# Shaping a minibinder against a bacterial host attachment protein

A glutamate projects from a strand of the target, a host attachment protein from Gammaproteobacteria. Around it lie basic and hydrophobic side chains, with the C-terminal tail nearby. This is the site occupied by a 76-residue minibinder.

Target sequence: MSKTWILVSDSSHARIFTADTPSAAMVEVEDLTHPEARLHTRDITSDLPGKQHDAGPSGHHAVEPKSDAHKQASVEFAREVAGHLRENLMANKFGQLVIVSEPSFLGTLRNELDAGVKKVVTLEVDKSLVKHSAEDIRAHLPNILPS

Starting binder sequence: SEEEEEEILKRLKSMKKEIEEALKEKGIEGVKVRIDEEEDSVVVELPNGEEIRIYAYASDEIFGRYIQYILEVAQQ

Structure prediction before any mutation:
């Protein structure tokens, strides 16, 4: 049984994996999404002609209430993820945490982690891998054996 | 608590030195290593701007694996 959790996230999606040995397939044990951010992301990316007029090369939006709401949603999601980690740490579900996250969310999440959870974090990698397969994610990480 | 903070800082300084020595032995340039006392960690900034943060709480064995990881990604 693994004592190491690997959190892979961005501002709207968090996937948590474990692995018992270096060669074992990573097992996804949690999949957390922020419903509002998930819906917003789906609307923006649109599966049918995925590049709308908004998706042009510029891609940059003016500062608007939308960006403030997205930032607030990211903070709320970070609190949800941090709370989940705290609850499971207290339940002895893991003893080491590795965090892989897009840079902007990683800082937001770090600010929300309580001291107890921080003390079991050993590594942070600022890569956006949440949409990758478990195999690809594993290949981007060092050998993180259970302690 | 003040004794714990001093021990952590000593650990961070040792970690930084070990990472820098490993990079030097491999002839890798363009990597910056800094101590973050507030977060009890060492931050390694790769040439492409990506960061790897290693906390002082990692065991010596795990830290050794993270050094190897840094060397591998810095050469890409």
């Amino acid at each position: 049984m693994s004592k190491t959790w690997i959190l892979v996230s961005d501002s709207s999606h968090a996937r948590i994996f474990t692995a018992d040995t270096p060669s074992a397939a990573m097992v996804e044990v949690e999949d957390l999404t922020h419903p509002e951010a998930r819906l917003h992301t789906r609307d923006i990316t649109s599966d049918l002609p995925g590049k709308q007029h908004d998706a042009g090369p510029s891609g940059h939006h003016a500062v608007e209430p939308k960006s403030d709401a997205h930032k607030q949603a990211s903070v709320e999601f970070a609190r949800e993820v941090a709370g989940h980690l705290r609850e499971n740490l207290m339940a002895n579900k893991f003893g080491q945490l590795v965090i892989v996250s897009e840079p902007s969310f990683l800082g937001t999440l770090r600010n929300e982690l309580d001291a107890g959870v921080k003390k079991v974090v050993t590594l942070e990698v600022d890569k956006s891998l949440v949409k990758h397969s478990a195999e690809d994610i594993r290949a981007h990480l060092p050998n993180i054996l259970p302690s | 608590s003040e004794e714990e903070e001093e021990e952590i800082l000593k650990r961070l300084k040792s970690m930084k030195k070990e990472i820098e020595e490993a990079l030097k032995e491999k002839g890798i340039e363009g990597v910056k290593v800094r101590i973050d006392e507030e977060e009890d960690s060492v931050v390694v900034e790769l040439p492409n701007g990506e960061e790897i943060r290693i906390y002082a709480y990692a065991s010596d064995e795990i830290f050794g694996r993270y050094i190897q990881y840094i060397l591998e990604v810095a050469q890409q």

All structures and binding effects described here are model predictions, not experimental findings.

The binder's third strand pairs with the target's strand through backbone hydrogen bonds, from binder Glu51, Arg53 and Tyr55 to target Asp126, Glu124 (that glutamate) and Thr122, respectively. The binder's second helix lies alongside, placing Tyr66 against target Thr122 and Leu123, and Tyr69 against target Leu141 and Pro142. Each candidate is made from the best design so far and compared with it.

## Candidate 1: E39I + R53E

E39I + R53E ranks far lower than the starting design. Binder Glu39, in a loop, normally rests on target Arg110 and forms a salt bridge with Lys118, while binder Arg53 forms one with target Glu124. Isoleucine has no charge to offer, and glutamate sets acid against acid. The variant has no reliable pose, and the blame cannot be divided here.

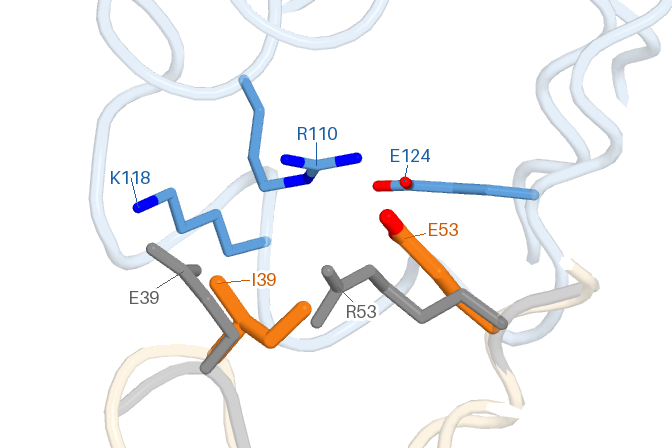
E39I + R53E laid onto the earlier pose near target Arg110, Lys118 and Glu124, with old side chains gray, new ones orange and target residues blue. Throughout, dashed lines are the polar contacts of just the one model drawn; the text goes by what most predictions agree on, which may be fewer bonds.

## Candidate 2: R65E + Y66V

The predicted effect of R65E + Y66V, both in the second helix, is strongly negative. Binder Arg65 only grazes target Asn143 and Leu145, whereas Glu65 settles against Asn143. Val66 still meets target Leu123 but gives up the tyrosine's hydrogen bond and packing with Thr122. That loss is a plausible cause, though this pair alone cannot establish it.

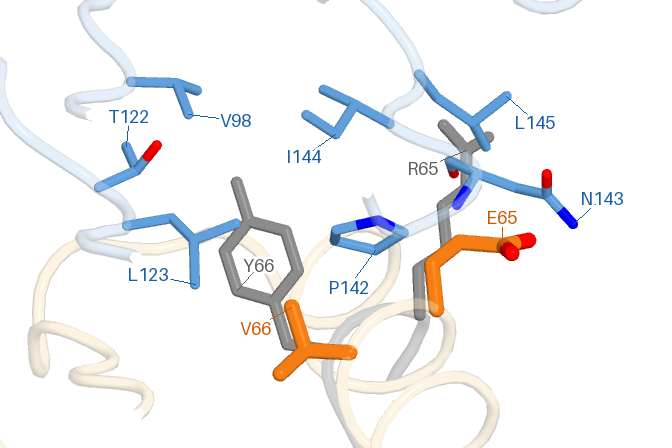
R65E + Y66V, shown with target Thr122, Leu123, Asn143 and Leu145.

## Candidate 3: Y55I + A58S

With Y55I + A58S, the design ranks much lower. Binder Tyr55 ordinarily lies across target Val121, Thr122 and Glu124 and hydrogen-bonds to the glutamate, while Ala58, in the following loop, touches Thr122. The pair removes a hydroxyl-bearing ring and makes a small side chain polar. No dependable pose emerges to show which matters more.

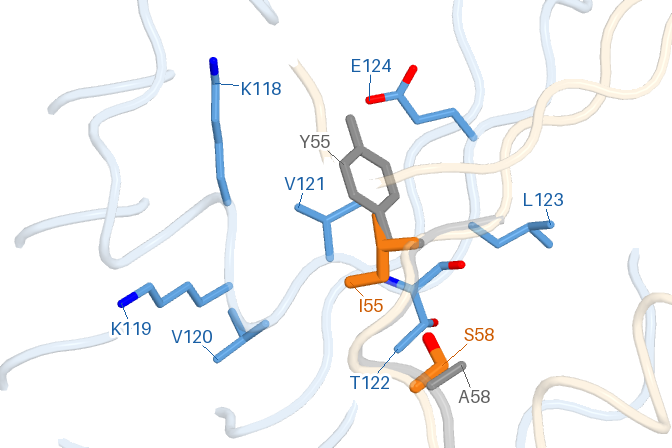
Y55I + A58S superimposed on the earlier pose beside target Val121, Thr122 and Glu124.

## Candidate 4: A58I

A58I alone has a large negative predicted effect, and the binder's placement becomes uncertain. Alanine meets target Thr122 with just a methyl group. A branched isoleucine may be too bulky for that space, or may distort the binder's loop.

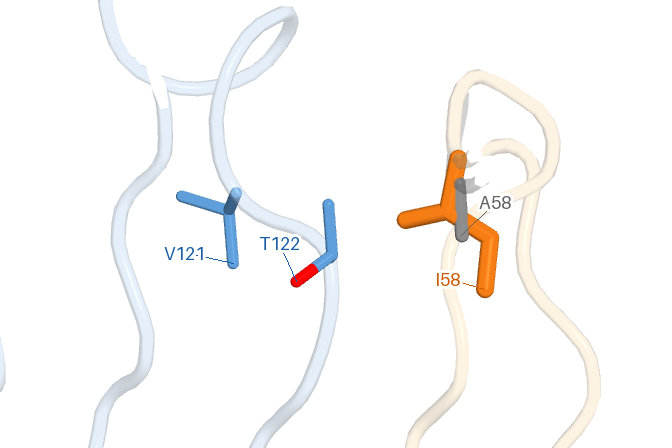
A58I placed on the earlier pose next to target Val121 and Thr122.

## Candidate 5: R65E

On its own, R65E ranks higher. The arginine's glancing contact with the tail gives way to Glu65 packing on target Ile144. Binder Ile62 also gains contact with target Pro146, and binder Tyr69 with target His140. No salt bridge appears, so the benefit may come from a closer fit between helix and tail.

R65E is carried forward. Since candidate 2 differs from this design only by Y66V, its setback can now be assigned to the valine.

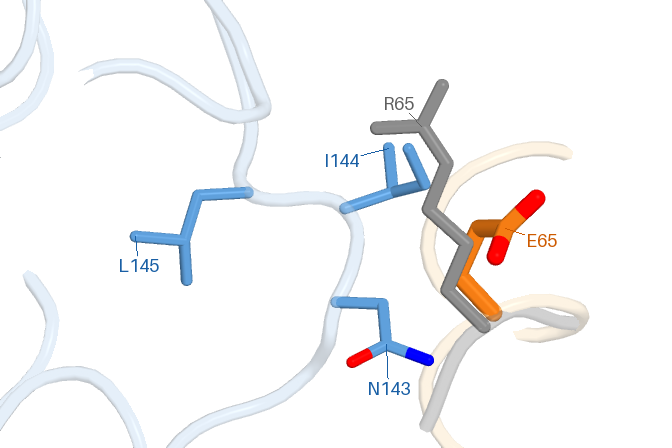
R65E beside target Asn143, Ile144 and Leu145.

## Candidate 6: V73L

V73L leaves the ranking essentially unchanged. Neither valine nor leucine at this position in the second helix makes lasting contact with the target. Binder Ile52 picks up packing on target Val125, without evident benefit, and Val73 stays.

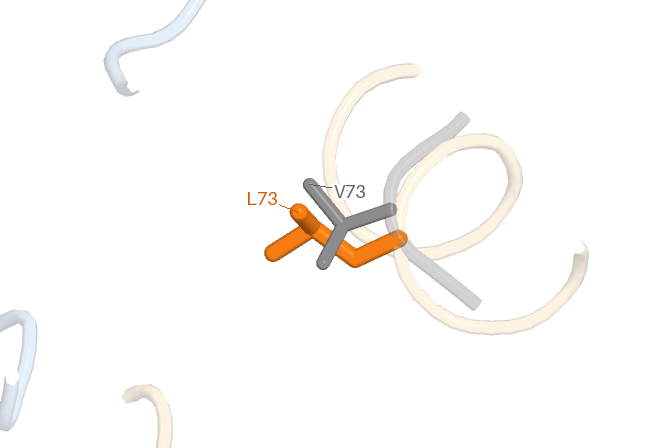
V73L, with no target residue near enough to be drawn.

## Candidate 7: Y55S

The predicted effect of Y55S is about neutral. Serine loses the ring's contacts with target Val121 and Glu124, but preserves the strand pairing and packing with Thr122 and adds a hydrogen bond to the Val121 backbone. That bond may compensate for the missing ring. With no clear gain, Tyr55 is retained.

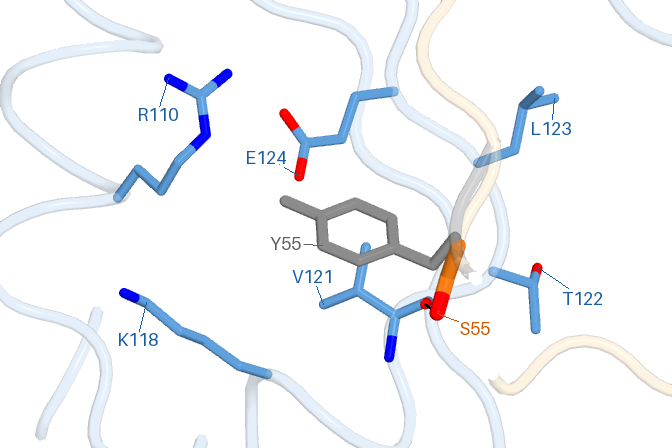
Y55S alongside target Val121, Thr122 and Glu124.

## Candidate 8: Y66I

Y66I ranks lower than the best design so far. In that design, binder Tyr66 spans target Thr122, Leu123 and Pro142 and hydrogen-bonds to Thr122. Isoleucine reaches only Leu123, and binder Ile62 shifts from target Pro146 to Ile144. Like valine, isoleucine seems too short to connect the target's strand with its tail.

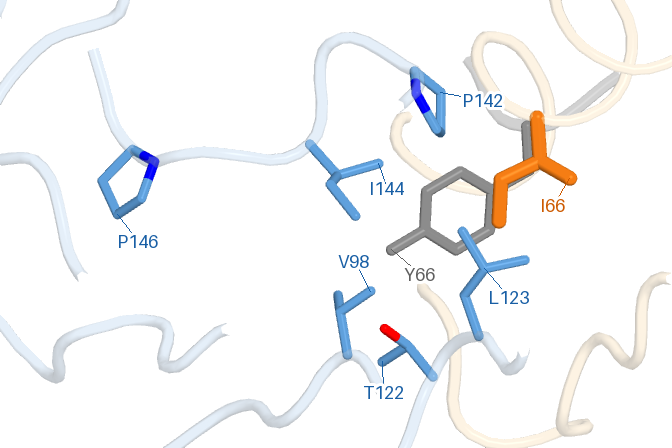
Y66I among target Thr122, Leu123 and Pro142.

## Candidate 9: E51Q + Y66V

For E51Q + Y66V, the predicted effect is heavily negative. On the binder's strand, Gln51 keeps the backbone bonds to target Asp126 and removes a negative charge from beside that acid. Val66, however, holds only target Leu123, and the binder's helix loses its contacts with target Ile144 and Pro146 as Glu65 moves to Asn143. Given its earlier showing, valine is the likelier culprit.

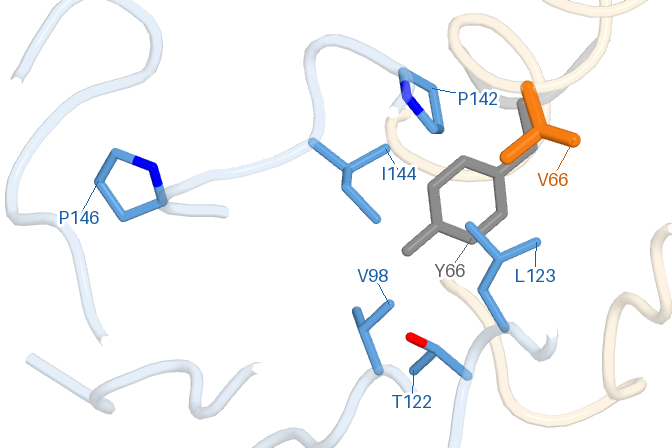
Y66V with target Thr122, Leu123, Pro142 and Pro146.

## Candidate 10: R53E

R53E by itself ranks far lower and yields no trustworthy pose. Arginine packs on target Glu124 and pairs with its charge, despite lying near the positive target Arg110. Glutamate might suit Arg110, but repulsion from Glu124 and the lost salt bridge apparently dominate. This substitution could therefore account for candidate 1 without any help from E39I.

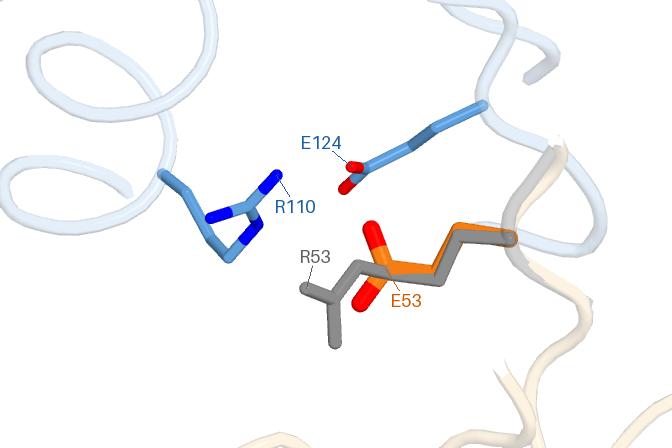
R53E overlaid on the earlier pose near target Arg110 and Glu124.

## Candidate 11: E51Q + I62N

E51Q + I62N has a positive predicted effect. Gln51 again maintains the backbone bonds to target Asp126 without the like charge. In the second helix, Ile62's packing on target Pro146 is replaced by Asn62 hydrogen-bonding to target Gln96 and the Leu145 backbone, and resting on Leu145. Binder Glu65 leaves target Ile144 to pack on Asn143 and Leu145, with a hydrogen bond to Asn143.

Reduced repulsion and polar anchoring of the tail could both contribute, and neither substitution is tested alone. Both are carried forward.

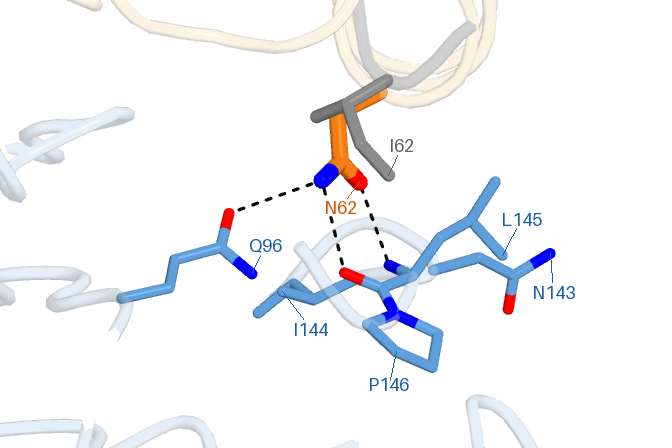
I62N near target Gln96, Leu145 and Pro146.

## Candidate 12: E50H + Y66M

E50H + Y66M ranks about level with the best design so far. On the strand, His50 trades Glu50's salt bridge with target Lys127 for packing there and hydrogen bonds to Asp126. Met66 loses target Thr122 but reaches Leu123, Pro142 and Pro146, while binder Asn62 exchanges its bonds for packing on target Ile144. Long, flexible methionine may replace much of the ring's packing, or His50 may offset a loss. Neither is kept.

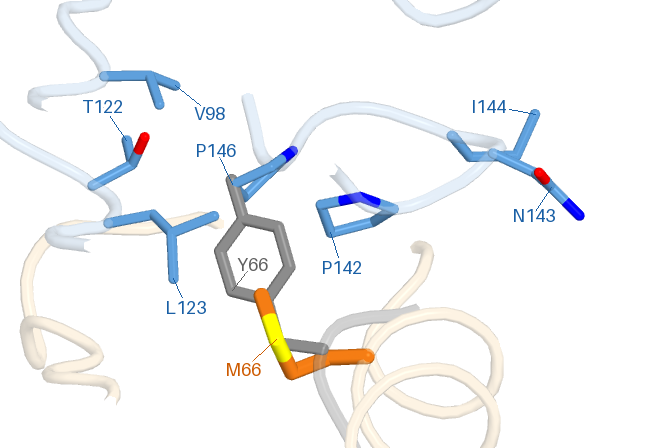
Y66M amid target Thr122, Leu123, Pro142 and Pro146.

## Candidate 13: E65K

The predicted effect of E65K is negative. Lysine merely brushes the tail and lacks glutamate's hydrogen bond to target Asn143. Binder Asn62 lets go of target Leu145 and binder Tyr66 of Pro142, although both helix tyrosines now touch Ile144. Together with the original arginine, this suggests that long, basic side chains at position 65 seat the tail poorly.

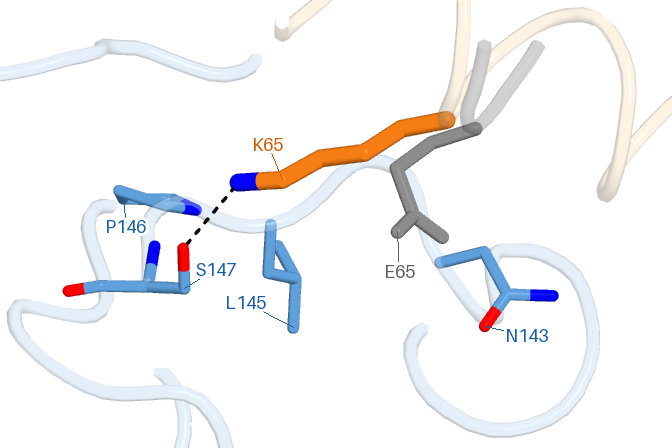
E65K facing target Asn143, Leu145, Pro146 and Ser147.

## Candidate 14: E39N + Y66I

Combining E39N + Y66I lowers the ranking. Asn39 stays against target Arg110 but cannot form the salt bridge with Lys118. Ile66 touches only target Pro146, and binder Asn62 leaves target Gln96 and Leu145 for Pro146 and Ser147. Because Y66I is unfavorable alone, the cost of neutralizing position 39 remains unknown.

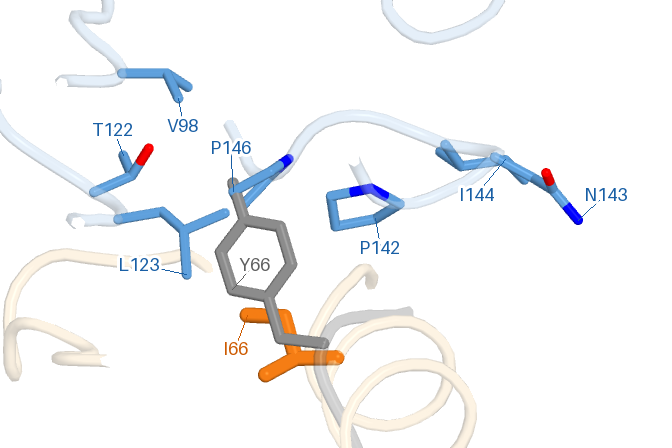
Y66I shown with target Thr122, Leu123, Pro142 and Pro146.

## Candidate 15: E50N + Y66H

E50N + Y66H ranks much lower. Asn50 gives up the salt bridge with target Lys127 and scarcely contacts the target. His66 packs on target Pro142 and Pro146 and bonds to the Ile144 backbone, but abandons Thr122 and Leu123. Binder Asn62 loses its bonds to target Gln96 and Leu145, and binder Tyr57 its packing on target Lys118. A new backbone bond from binder Ser59 to target Ser147 does not seem to compensate, and either substitution could be responsible.

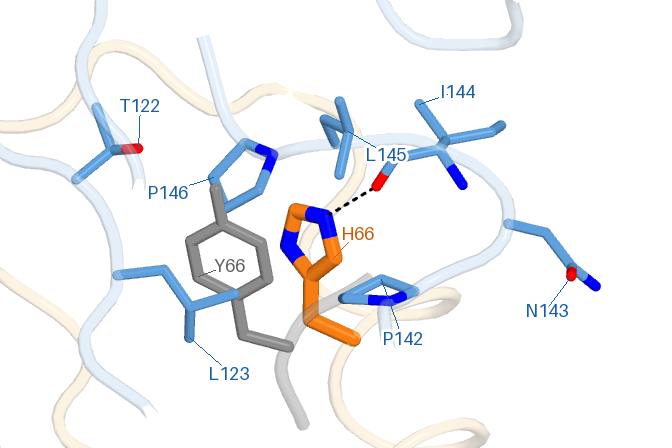
Y66H near target Leu123, Pro142, Ile144 and Pro146.

## Candidate 16: N62T + Y69N

A large negative predicted effect follows N62T + Y69N, both in the second helix. Threonine may be too short to reproduce Asn62's bonds to target Gln96 and Leu145. Asparagine lacks the ring with which Tyr69 covers target His140, Leu141 and Pro142, and may also miss its bond to the His140 backbone. With no credible pose, these explanations are tentative and cannot be separated.

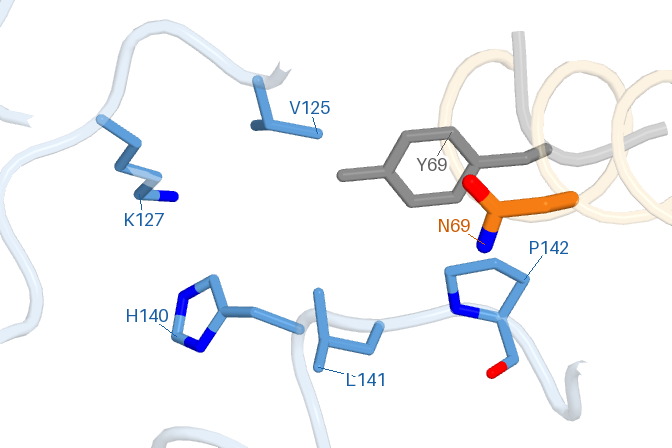
Y69N beside target His140, Leu141 and Pro142.

## Candidate 17: R53P

R53P sends the design far down the ranking and leaves its pose unresolved. Proline removes the charge that pairs with target Glu124. It also lacks a backbone amide hydrogen and fits poorly within a sheet, so it probably disrupts the strand pairing too.

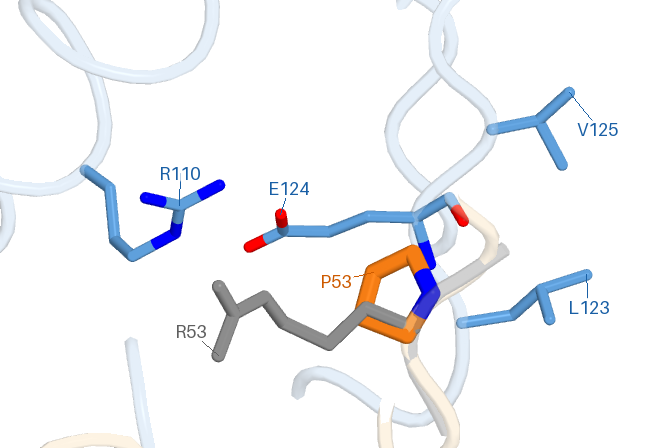
R53P laid onto the earlier pose near target Arg110 and Glu124.

## Candidate 18: Y55I

Taken alone, Y55I has a strongly negative predicted effect. Isoleucine keeps the backbone pairing with target Thr122 and packs on Val121, Thr122 and Leu123, but loses Glu124. Elsewhere, binder Tyr57 releases target Lys118, and binder Asn62 releases target Leu145. Serine is tolerated here in an earlier design, so the missing ring is unlikely to be the whole explanation. Tyrosine and serine each offer a hydrogen-bonding hydroxyl, which isoleucine lacks.

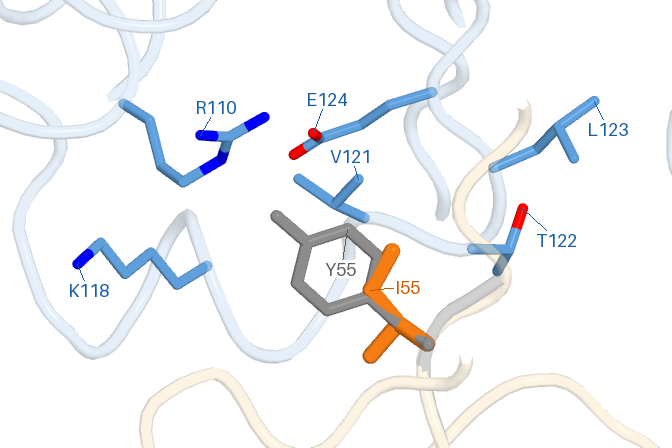
Y55I against target Val121, Thr122, Leu123 and Glu124.

## What this target wants from a binder

The best design overall is candidate 11, carrying E51Q + I62N + R65E. It ranks far higher than the start and has a confidently predicted interface.

Final binder sequence: SEEEEEEILKRLKSMKKEIEEALKEKGIEGVKVRIDEEEDSVVVELPNGEQIRIYAYASDENFGEYIQYILEVAQQ

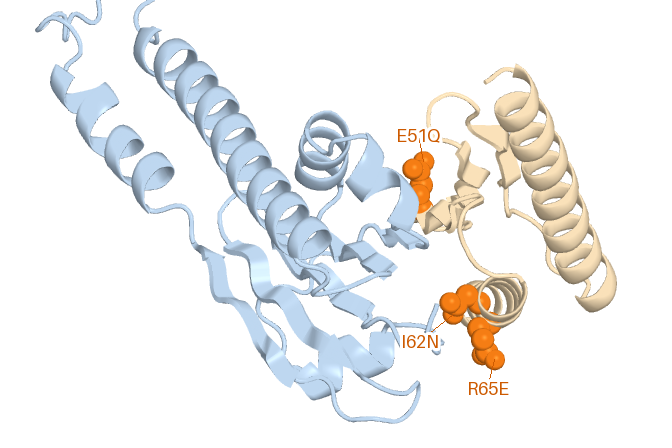
The final complex, with the target pale blue, the binder pale orange and the side chains at E51Q, I62N and R65E as orange spheres.

The predictions favor a binder strand paired with target Thr122, Glu124 and Asp126. Along it, they favor arginine at binder position 53 opposite Glu124, and tyrosine or serine at 55. Neutral glutamine at 51 suits the neighboring Asp126, though its benefit appears only together with Asn62. Alanine fits at 58. Binder Glu39 and Glu50 complement target Lys118 and Lys127, but their individual importance is unsettled.

On the helix, the predictions favor Asn62 and Glu65 as polar partners for the target's tail, and Tyr66 to bridge strand and tail, with methionine a possible alternative seen only alongside His50. Tyr69 covers target His140 through Pro142, although it is never changed alone.

The predictions argue against glutamate or proline at binder position 53, isoleucine at 55 or 58, basic residues at 65, and short, branched side chains at 66.